# Antibody variants against endoribonuclease YbeY

The target was endoribonuclease YbeY from Lawsonia intracellularis: MAVILLGNEHIWKLPFCRLEFVAILEKMLSFAKLQTIEVYLVSDTTIAFFNLHYMNCLGITNVLSFPMDDEDLAGSIILSVDAVCRESLLYRQPILDYCLSLLSHGIAHIAGYTHGVEMDKFCSNLLLPFKLA

The starting antibody Fv, its heavy chain (HC) and light chain (LC) each numbered sequentially: VH: DVQLQESGPSLVKPSQTLSLTCSVTGDSISRKSGSWIRKFPGNRLEYMGYVKKSGFLRYNPSLKSRISITRDTSKNQYYLDLNSVTTEDTATYYCANLAMTYWGQGTLVTVSA VL: DIVLTQSPATLSVTPGNSVSLSCRASQSIDTFLHWYQQKSHESPRLLIKAASERESGIPSRFSGSGSGTDFTLSINSVETEDFGMYFCQQRFGLIPTFGGGTKLEIK

Co-folded model of the target and the binder:
Amino acid sequence: MAVILLGNEHIWKLPFCRLEFVAILEKMLSFAKLQTIEVYLVSDTTIAFFNLHYMNCLGITNVLSFPMDDEDLAGSIILSVDAVCRESLLYRQPILDYCLSLLSHGIAHIAGYTHGVEMDKFCSNLLLPFKLA
Amino acid sequence: DVQLQESGPSLVKPSQTLSLTCSVTGDSISRKSGSWIRKFPGNRLEYMGYVKKSGFLRYNPSLKSRISITRDTSKNQYYLDLNSVTTEDTATYYCANLAMTYWGQGTLVTVSA
Amino acid sequence: DIVLTQSPATLSVTPGNSVSLSCRASQSIDTFLHWYQQKSHESPRLLIKAASERESGIPSRFSGSGSGTDFTLSINSVETEDFGMYFCQQRFGLIPTFGGGTKLEIK
Repeated sequence: MAVILLGNEHIWKLPFCRLEFVAILEKMLSFAKLQTIEVYLVSDTTIAFFNLHYMNCLGITNVLSFPMDDEDLAGSIILSVDAVCRESLLYRQPILDYCLSLLSHGIAHIAGYTHGVEMDKFCSNLLLPFKLA
Repeated sequence: DVQLQESGPSLVKPSQTLSLTCSVTGDSISRKSGSWIRKFPGNRLEYMGYVKKSGFLRYNPSLKSRISITRDTSKNQYYLDLNSVTTEDTATYYCANLAMTYWGQGTLVTVSA
Repeated sequence: DIVLTQSPATLSVTPGNSVSLSCRASQSIDTFLHWYQQKSHESPRLLIKAASERESGIPSRFSGSGSGTDFTLSINSVETEDFGMYFCQQRFGLIPTFGGGTKLEIK
């Protein structure tokens, strides 16, 4: 199990250690029983391109996930660092907590969950060790 | 641990169908995605298309009317069919996983009269 | 179509010296660029993912940099086993495309 963090030109916008971030995500991946995931840190412009061309949706989104059919790579998550920064301020959430919330949904989608009570419960369980309260 | 090997004819006549097999060992393709890539004389690489374990297919638009990628999980094989070939389809053909971290050895197919 | 232009087409180097290979994209592809090596009579081997992430088992003398449209593969202290073809590949669009390659040869 491993997390491959990519798109490092954007990491400096996030106020936390790359090594700590990867370690948290690897624990979440272990709980989800997933092999390896890639996490791409990108801009709003880049994620809008993926949203349009891969999802046929116009506009910016905060996170996209792409389940893969390879045993060596469970899937890829595309995360807009611009959206993390903007939305954590808007919703008055600590930026790490908000970032992890978005990634928990990406991981759940790669694990085969769809929106609903089961996905919400799965995401809550992933986040429980890392919540402030 | 996973190995890929291409096989099929080394010579195909123009207007015929090029048919290749990718044999996979070391794991079952029921849990894998497969893709095809070719390398022309002169070292130009072209991605041809893929099939996911779900059966989802995507082809390079330049080949869409001529290409078919299929699989047989009971034989643990992927297949490539390229219809109506011309001498410009002469290339070394590779199969690979979707991430292209594992490639077969490649097989040269020459299209000539 | 996202076109990748590699330069130079051929690069002659004495072993022990360092080189840089260029790949330029026709549009911004963020960091979604991979580098492959292909030696004679071998299949391509992935070196670098997403512009700068070295694949497992790849020697540290290989490094990648760049984002947007301009990308560089650097090889510090070239070894004799490094001679061969080098290709960049974009994974930004729905269908990957490759650059035309750079041949690294002994001077």

All structures and binding effects described here were predicted by computation, and none was measured.

## The heavy-chain loops and their light-chain neighbours

The first mutant had asparagine in place of HC Ser33, in CDR-H1, and it scored far below the starting design. The serine had hydrogen-bonded to the backbone of target Asp69, in an acidic loop. With asparagine, the antibody could not be placed reliably on the target. Asparagine can form hydrogen bonds too, but its longer side chain may not have suited so close an approach.

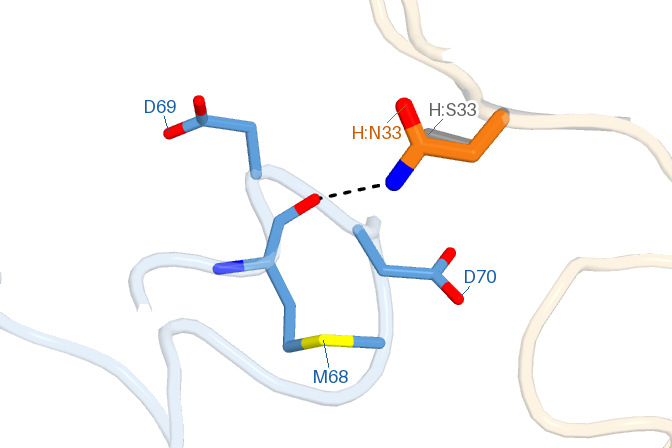
Asparagine in place of HC Ser33 near target Met68, Asp69 and Asp70, with the old side chain gray, the new one orange and the target's residues blue. In every panel, a dashed line is a polar contact in that particular model; the text follows the consensus of the predictions, so the two can differ.

Next came tyrosine in place of HC Lys53, in CDR-H2, with asparagine in place of LC Lys49, in the framework. This mutant also fell far below the start. HC Lys53 had rested against target Asp69, and LC Lys49 had formed a salt bridge with target Glu38. No trustworthy pose emerged. Removing two positive charges that faced acidic residues was a plausible cause, though either change might have dominated.

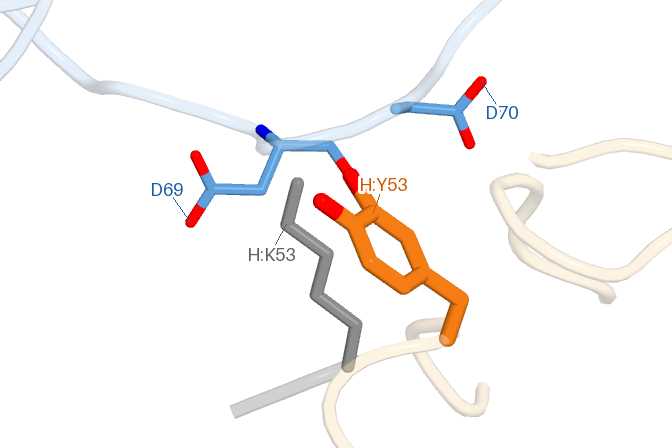
Tyrosine in place of HC Lys53, with target Asp69 and Asp70.

With leucine in place of HC Ala99, in CDR-H3, the design scored above the start and became the current lead. Alanine had made no lasting contact, whereas leucine reached target Leu73, a natural hydrophobic partner. Contacts shifted nearby as well. HC Ser33 moved its hydrogen bonding from target Asp69 to Asp70, and HC Lys53 gained a salt bridge with Asp69, while HC Lys52 and Ser54 lost contacts with that aspartate. The benefit may have come from both the packing and the rearrangement.

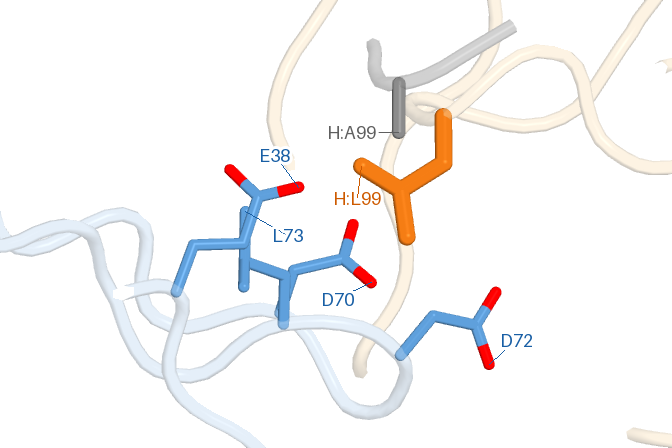
Leucine in place of HC Ala99, with target Glu38, Asp70, Asp72 and Leu73.

Phenylalanine in place of HC Ser33, together with alanine in place of LC Leu94 in CDR-L3, scored far below the current lead. The serine had hydrogen-bonded to target Asp70, and the leucine had lain against target Tyr54. The mutant's position on the target was uncertain. A bulky ring could not replace the hydroxyl's bonding, and alanine offered less hydrophobic surface, so both changes were suspects.

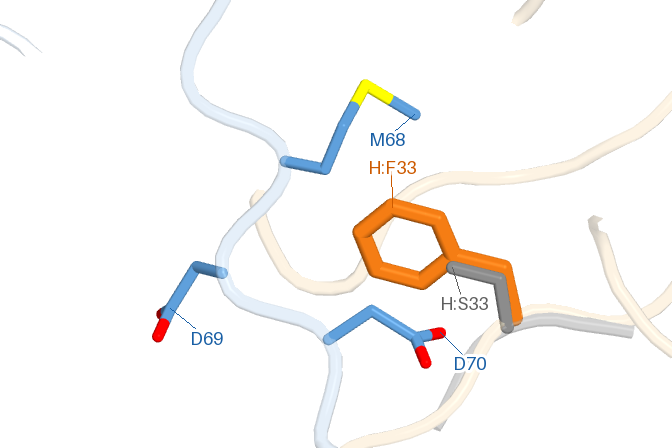
Phenylalanine in place of HC Ser33, with target Met68, Asp69 and Asp70.

The following mutant carried arginine in place of HC Lys32, in CDR-H1, and serine in place of LC Glu53, in CDR-L2. It scored above the current lead, and both changes were kept. Arginine did what lysine had done, lying against target Glu71 and forming a salt bridge with Asp72. Serine gave up the glutamate's packing on target Leu6 and its salt bridge with Arg18, merely brushing Leu5, Leu6 and Asn8. These contacts did not explain the gain.

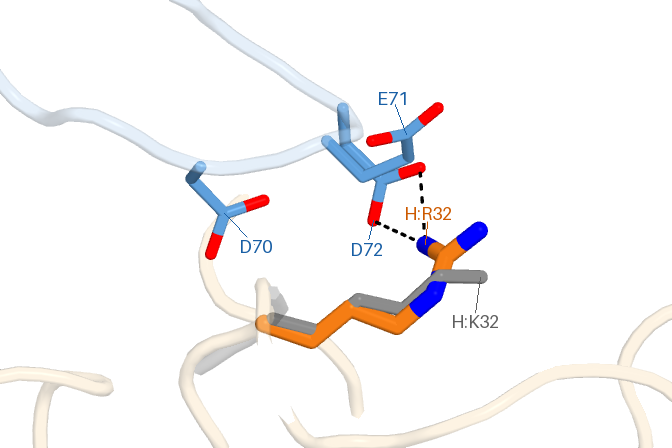
Arginine in place of HC Lys32, with target Asp70, Glu71 and Asp72.

## CDR-H3 and the light-chain loops

Methionine in place of HC Leu98, in CDR-H3, was paired with proline in place of LC Asp30, in CDR-L1. The result lay far below the current lead. The leucine had touched target Met68, while the aspartate had packed against and hydrogen-bonded to Thr46, on a target helix. No dependable complex was predicted. Proline lacks the aspartate's polar side chain and constrains the backbone, but its effect could not be separated from methionine's.

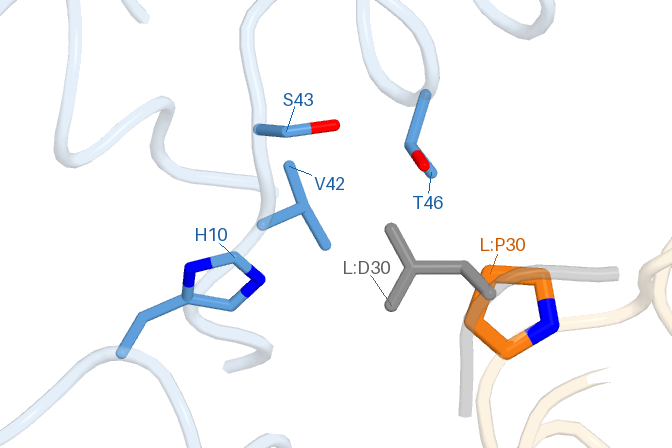
Proline in place of LC Asp30, with target His10, Val42, Ser43 and Thr46.

Lysine in place of HC Leu98, with isoleucine in place of LC Thr31 in CDR-L1, scored above the current lead and succeeded it. Lysine lost the contact with target Met68 and found no steady partner. Where threonine had touched target Glu9, isoleucine nestled against Leu6, Gly7, Asn8 and Tyr40, a partly hydrophobic patch suited to a branched, nonpolar side chain.

Elsewhere, salt bridges formed between HC Arg32 and target Glu71 and between LC Lys49 and target Glu38. CDR-H1 meanwhile lost some packing and backbone hydrogen bonds with the acidic loop. Isoleucine's broader contact was an appealing explanation, but neither change was tested alone.

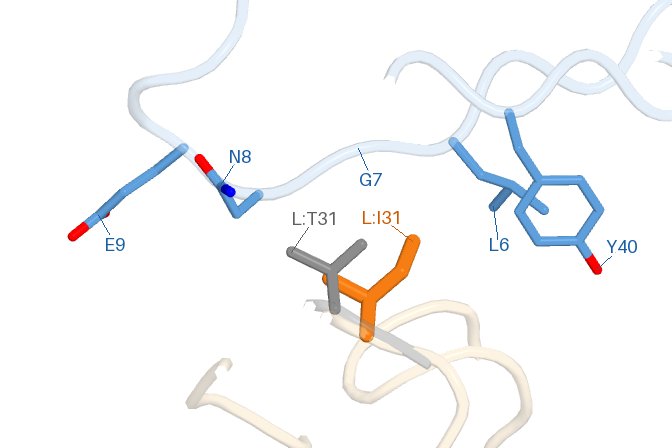
Isoleucine in place of LC Thr31, with target Leu6, Gly7, Asn8, Glu9 and Tyr40.

Valine in place of LC Ile31, combined with tryptophan in place of LC Phe92 in CDR-L3, came in below the current lead. The shorter valine kept target Gly7 and Asn8 but no longer reached Leu6 or Tyr40. Tryptophan preserved the phenylalanine's packing on target Phe49 and Phe50 and its backbone hydrogen bond to Tyr54, and added Thr46. The lost hydrophobic contact may have outweighed that addition, or the larger ring may itself have fitted less well.

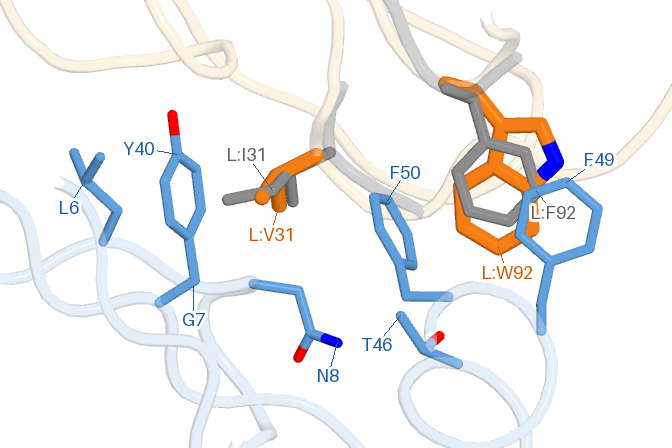
Tryptophan in place of LC Phe92 and valine in place of LC Ile31, with target Leu6, Tyr40, Thr46, Phe49 and Phe50.

## Around target Asp69

Threonine in place of HC Ser54, in CDR-H2, scored level with the current lead, which stayed as it was. The serine had only grazed target Asp69, and threonine made no consistent contact. HC Arg32 regained its packing on target Glu71, without an evident benefit.

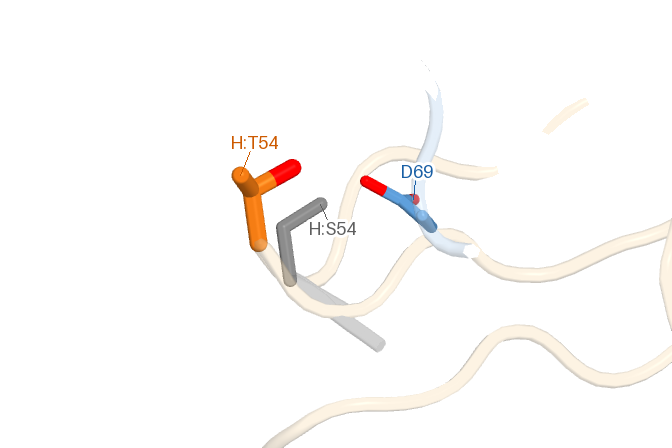
Threonine in place of HC Ser54, with target Asp69.

Aspartate in place of HC Ser54 also scored about even, and was not adopted. It put a negative charge close to target Asp69, where repulsion might have been expected. That it cost nothing discernible suggested a position at the rim of the interface, where water could screen the charges.

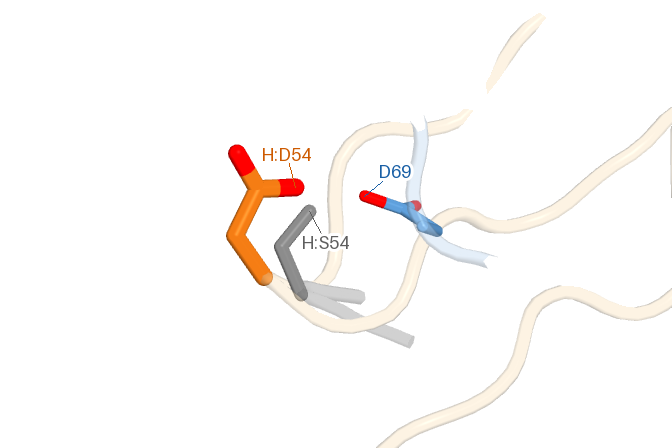
Aspartate in place of HC Ser54, with target Asp69.

Another mutant had glycine in place of HC Lys52, in CDR-H2, and arginine in place of LC Leu94. It scored below the current lead. Glycine gave up nearly all the lysine's contact with target Asp69. Arginine still lay against target Tyr54 and added a backbone hydrogen bond to it. CDR-H1 gained backbone hydrogen bonds to the acidic loop, but HC Arg32 lost its salt bridge with target Glu71, and LC Ile31 lost target Tyr40. Weaker charge pairing with the loop may have contributed.

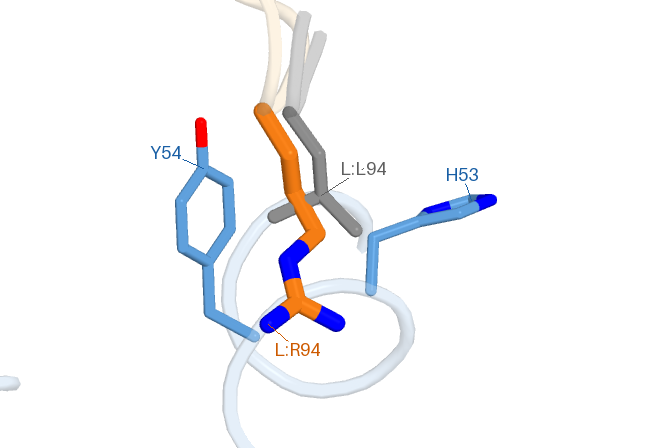
Arginine in place of LC Leu94, with target His53 and Tyr54.

## The hydrophobic surfaces and their edges

Phenylalanine in place of HC Leu99, along with glycine in place of LC Ala50 in CDR-L2, left the design below the current lead. The leucine had by then been only lightly touching target Leu73, and phenylalanine packed against Met68 instead. Without alanine's methyl group, LC position 50 hardly reached Leu6, on a target strand. New contacts from HC Ser33 to target Asp70 and from LC Lys49 to target Ile4 did not compensate. Either the missing methyl or the bulkier ring could have been responsible.

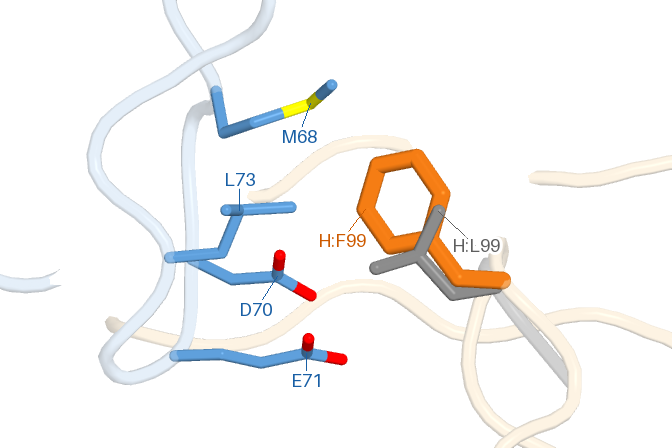
Phenylalanine in place of HC Leu99, with target Met68, Asp70, Glu71 and Leu73.

Serine in place of LC Phe92 scored far below the current lead. The phenylalanine had sat against Phe49 and Phe50 on the target's helix, with its backbone hydrogen-bonded to Tyr54. With serine, the prediction settled on no convincing arrangement. A small polar residue could still offer that backbone, so the missing aromatic packing was the likelier cause.

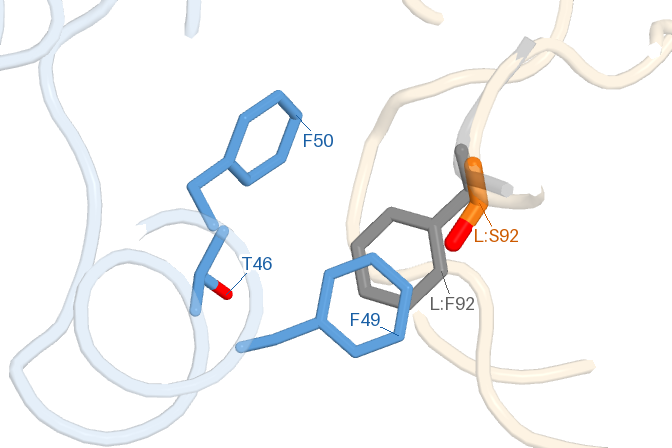
Serine in place of LC Phe92, with target Thr46, Phe49 and Phe50.

Leucine in place of LC Ile31 and tyrosine in place of LC Leu94 together scored far below the current lead. Leucine retained target Gly7 and Tyr40 but lost Leu6 and Asn8, and the new tyrosine scarcely met target Tyr54. Leucine and isoleucine are the same size but branch differently, so shape may have mattered at LC position 31. Packing thinned at both sites, however, and the blame could not be assigned.

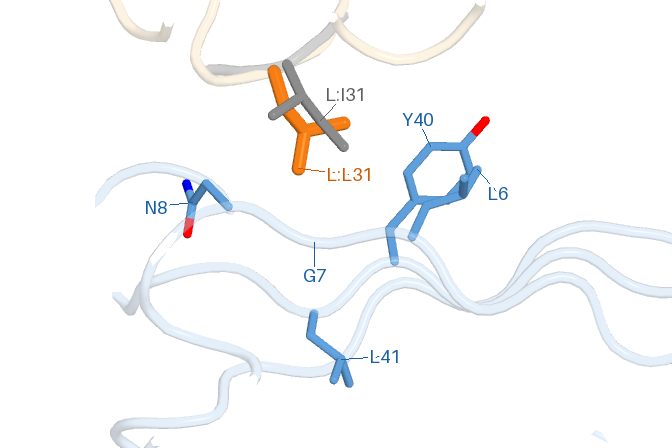
Leucine in place of LC Ile31, with target Leu6, Gly7, Asn8, Tyr40 and Leu41.

A mutant with isoleucine in place of HC Ser54 and proline in place of LC Gly93, in CDR-L3, landed far below the current lead. It yielded no credible pose. The serine had been marginal to target Asp69, whereas the glycine's backbone had hydrogen-bonded to target Tyr54. Proline has no backbone amide hydrogen and cannot take many of glycine's conformations. Since HC position 54 had tolerated two other residues, proline seemed the likelier cause, though isoleucine was not cleared.

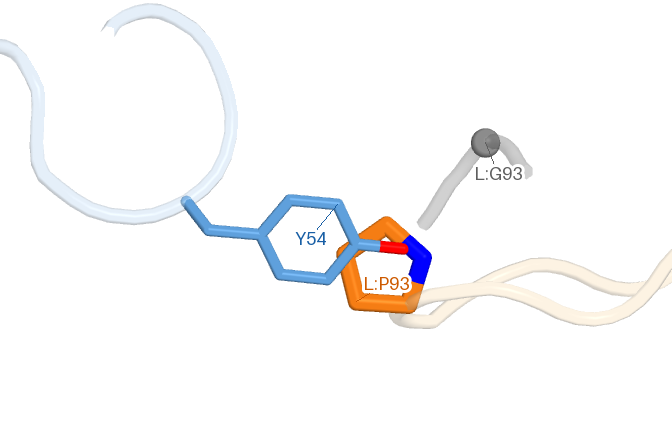
Proline in place of LC Gly93, laid onto the earlier design's pose, with target Tyr54.

With leucine in place of LC Asp30, the design dropped far below the current lead. The aspartate had both packed against target Thr46 and hydrogen-bonded to it, and the mutant could not be positioned with confidence. Leucine is similar in shape but has no side-chain acceptor. That pointed to the polar contact as important, a reading consistent with the earlier proline mutant.

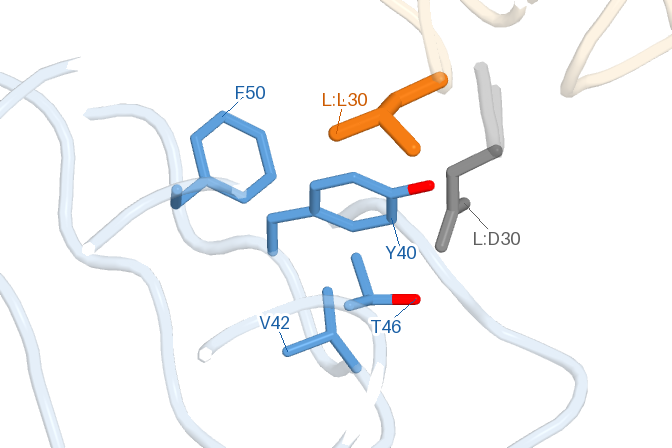
Leucine in place of LC Asp30, with target Tyr40, Val42, Thr46 and Phe50.

Arginine in place of HC Ser33, with threonine in place of LC Ser53, scored far below the current lead. The serine on HC had only skimmed target Asp69 and Asp70. Despite its complementary charge, arginine did no more than skim those two and Met68, while HC Arg32 lost its salt bridge with target Glu71. Threonine, like the serine it replaced, made only faint contact with target Leu6. As with asparagine and phenylalanine, a larger residue at HC position 33 may have disturbed the fit against the loop.

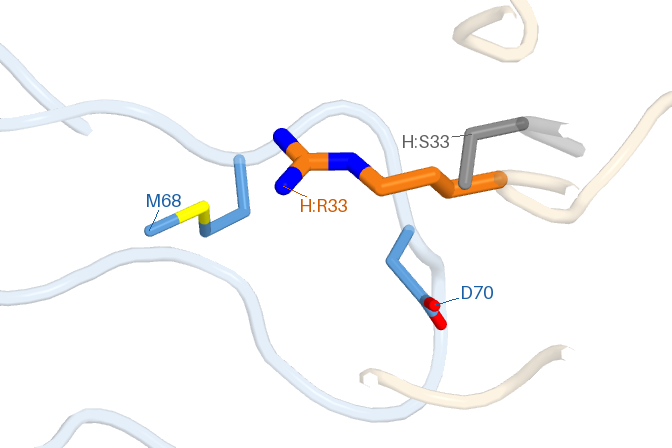
Arginine in place of HC Ser33, with target Met68 and Asp70.

## The whole interface

The best design overall was the mutant that introduced HC Lys98 and LC Ile31, and it also carried HC Arg32, HC Leu99 and LC Ser53. It scored far above the start, with a confidently predicted interface.

Its sequences were: VH: DVQLQESGPSLVKPSQTLSLTCSVTGDSISRRSGSWIRKFPGNRLEYMGYVKKSGFLRYNPSLKSRISITRDTSKNQYYLDLNSVTTEDTATYYCANKLMTYWGQGTLVTVSA VL: DIVLTQSPATLSVTPGNSVSLSCRASQSIDIFLHWYQQKSHESPRLLIKAASSRESGIPSRFSGSGSGTDFTLSINSVETEDFGMYFCQQRFGLIPTFGGGTKLEIK

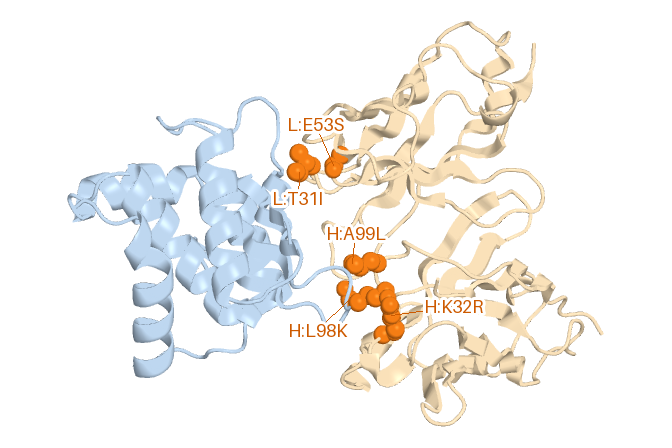
The final complex, with the target pale blue, the binder pale orange and the side chains that differ from the start as orange spheres.

On the light chain, the predictions favored closely fitted hydrophobic side chains. These were an aromatic ring at LC 92 against target Phe49 and Phe50, isoleucine at LC 31 against Leu6 and Tyr40, alanine at LC 50 against Leu6, and leucine at LC 94 against Tyr54. LC Phe32 lay against target Tyr40, Val42, Phe50 and Ile78, though it was never varied. Polar contacts accompanied this packing: LC Asp30 with target Thr46, LC Lys49 with Glu38, and the backbone of LC Phe92 and Gly93 with Tyr54.

On the heavy chain, they favored positive charge facing the acidic loop. HC Arg32 bridged target Asp70, Glu71 and Asp72, while HC Lys52 and Lys53 lay against Asp69. Leucine was preferred to alanine at HC 99, and HC 54 accepted small polar alternatives.

The clearest things to avoid, each tested alone, were serine at LC 92, leucine at LC 30 and asparagine at HC 33. Paired changes also cautioned against other large residues at HC 33, proline at LC 30 or 93, reshaping LC Ile31, and removing the lysines that faced the target's acidic residues.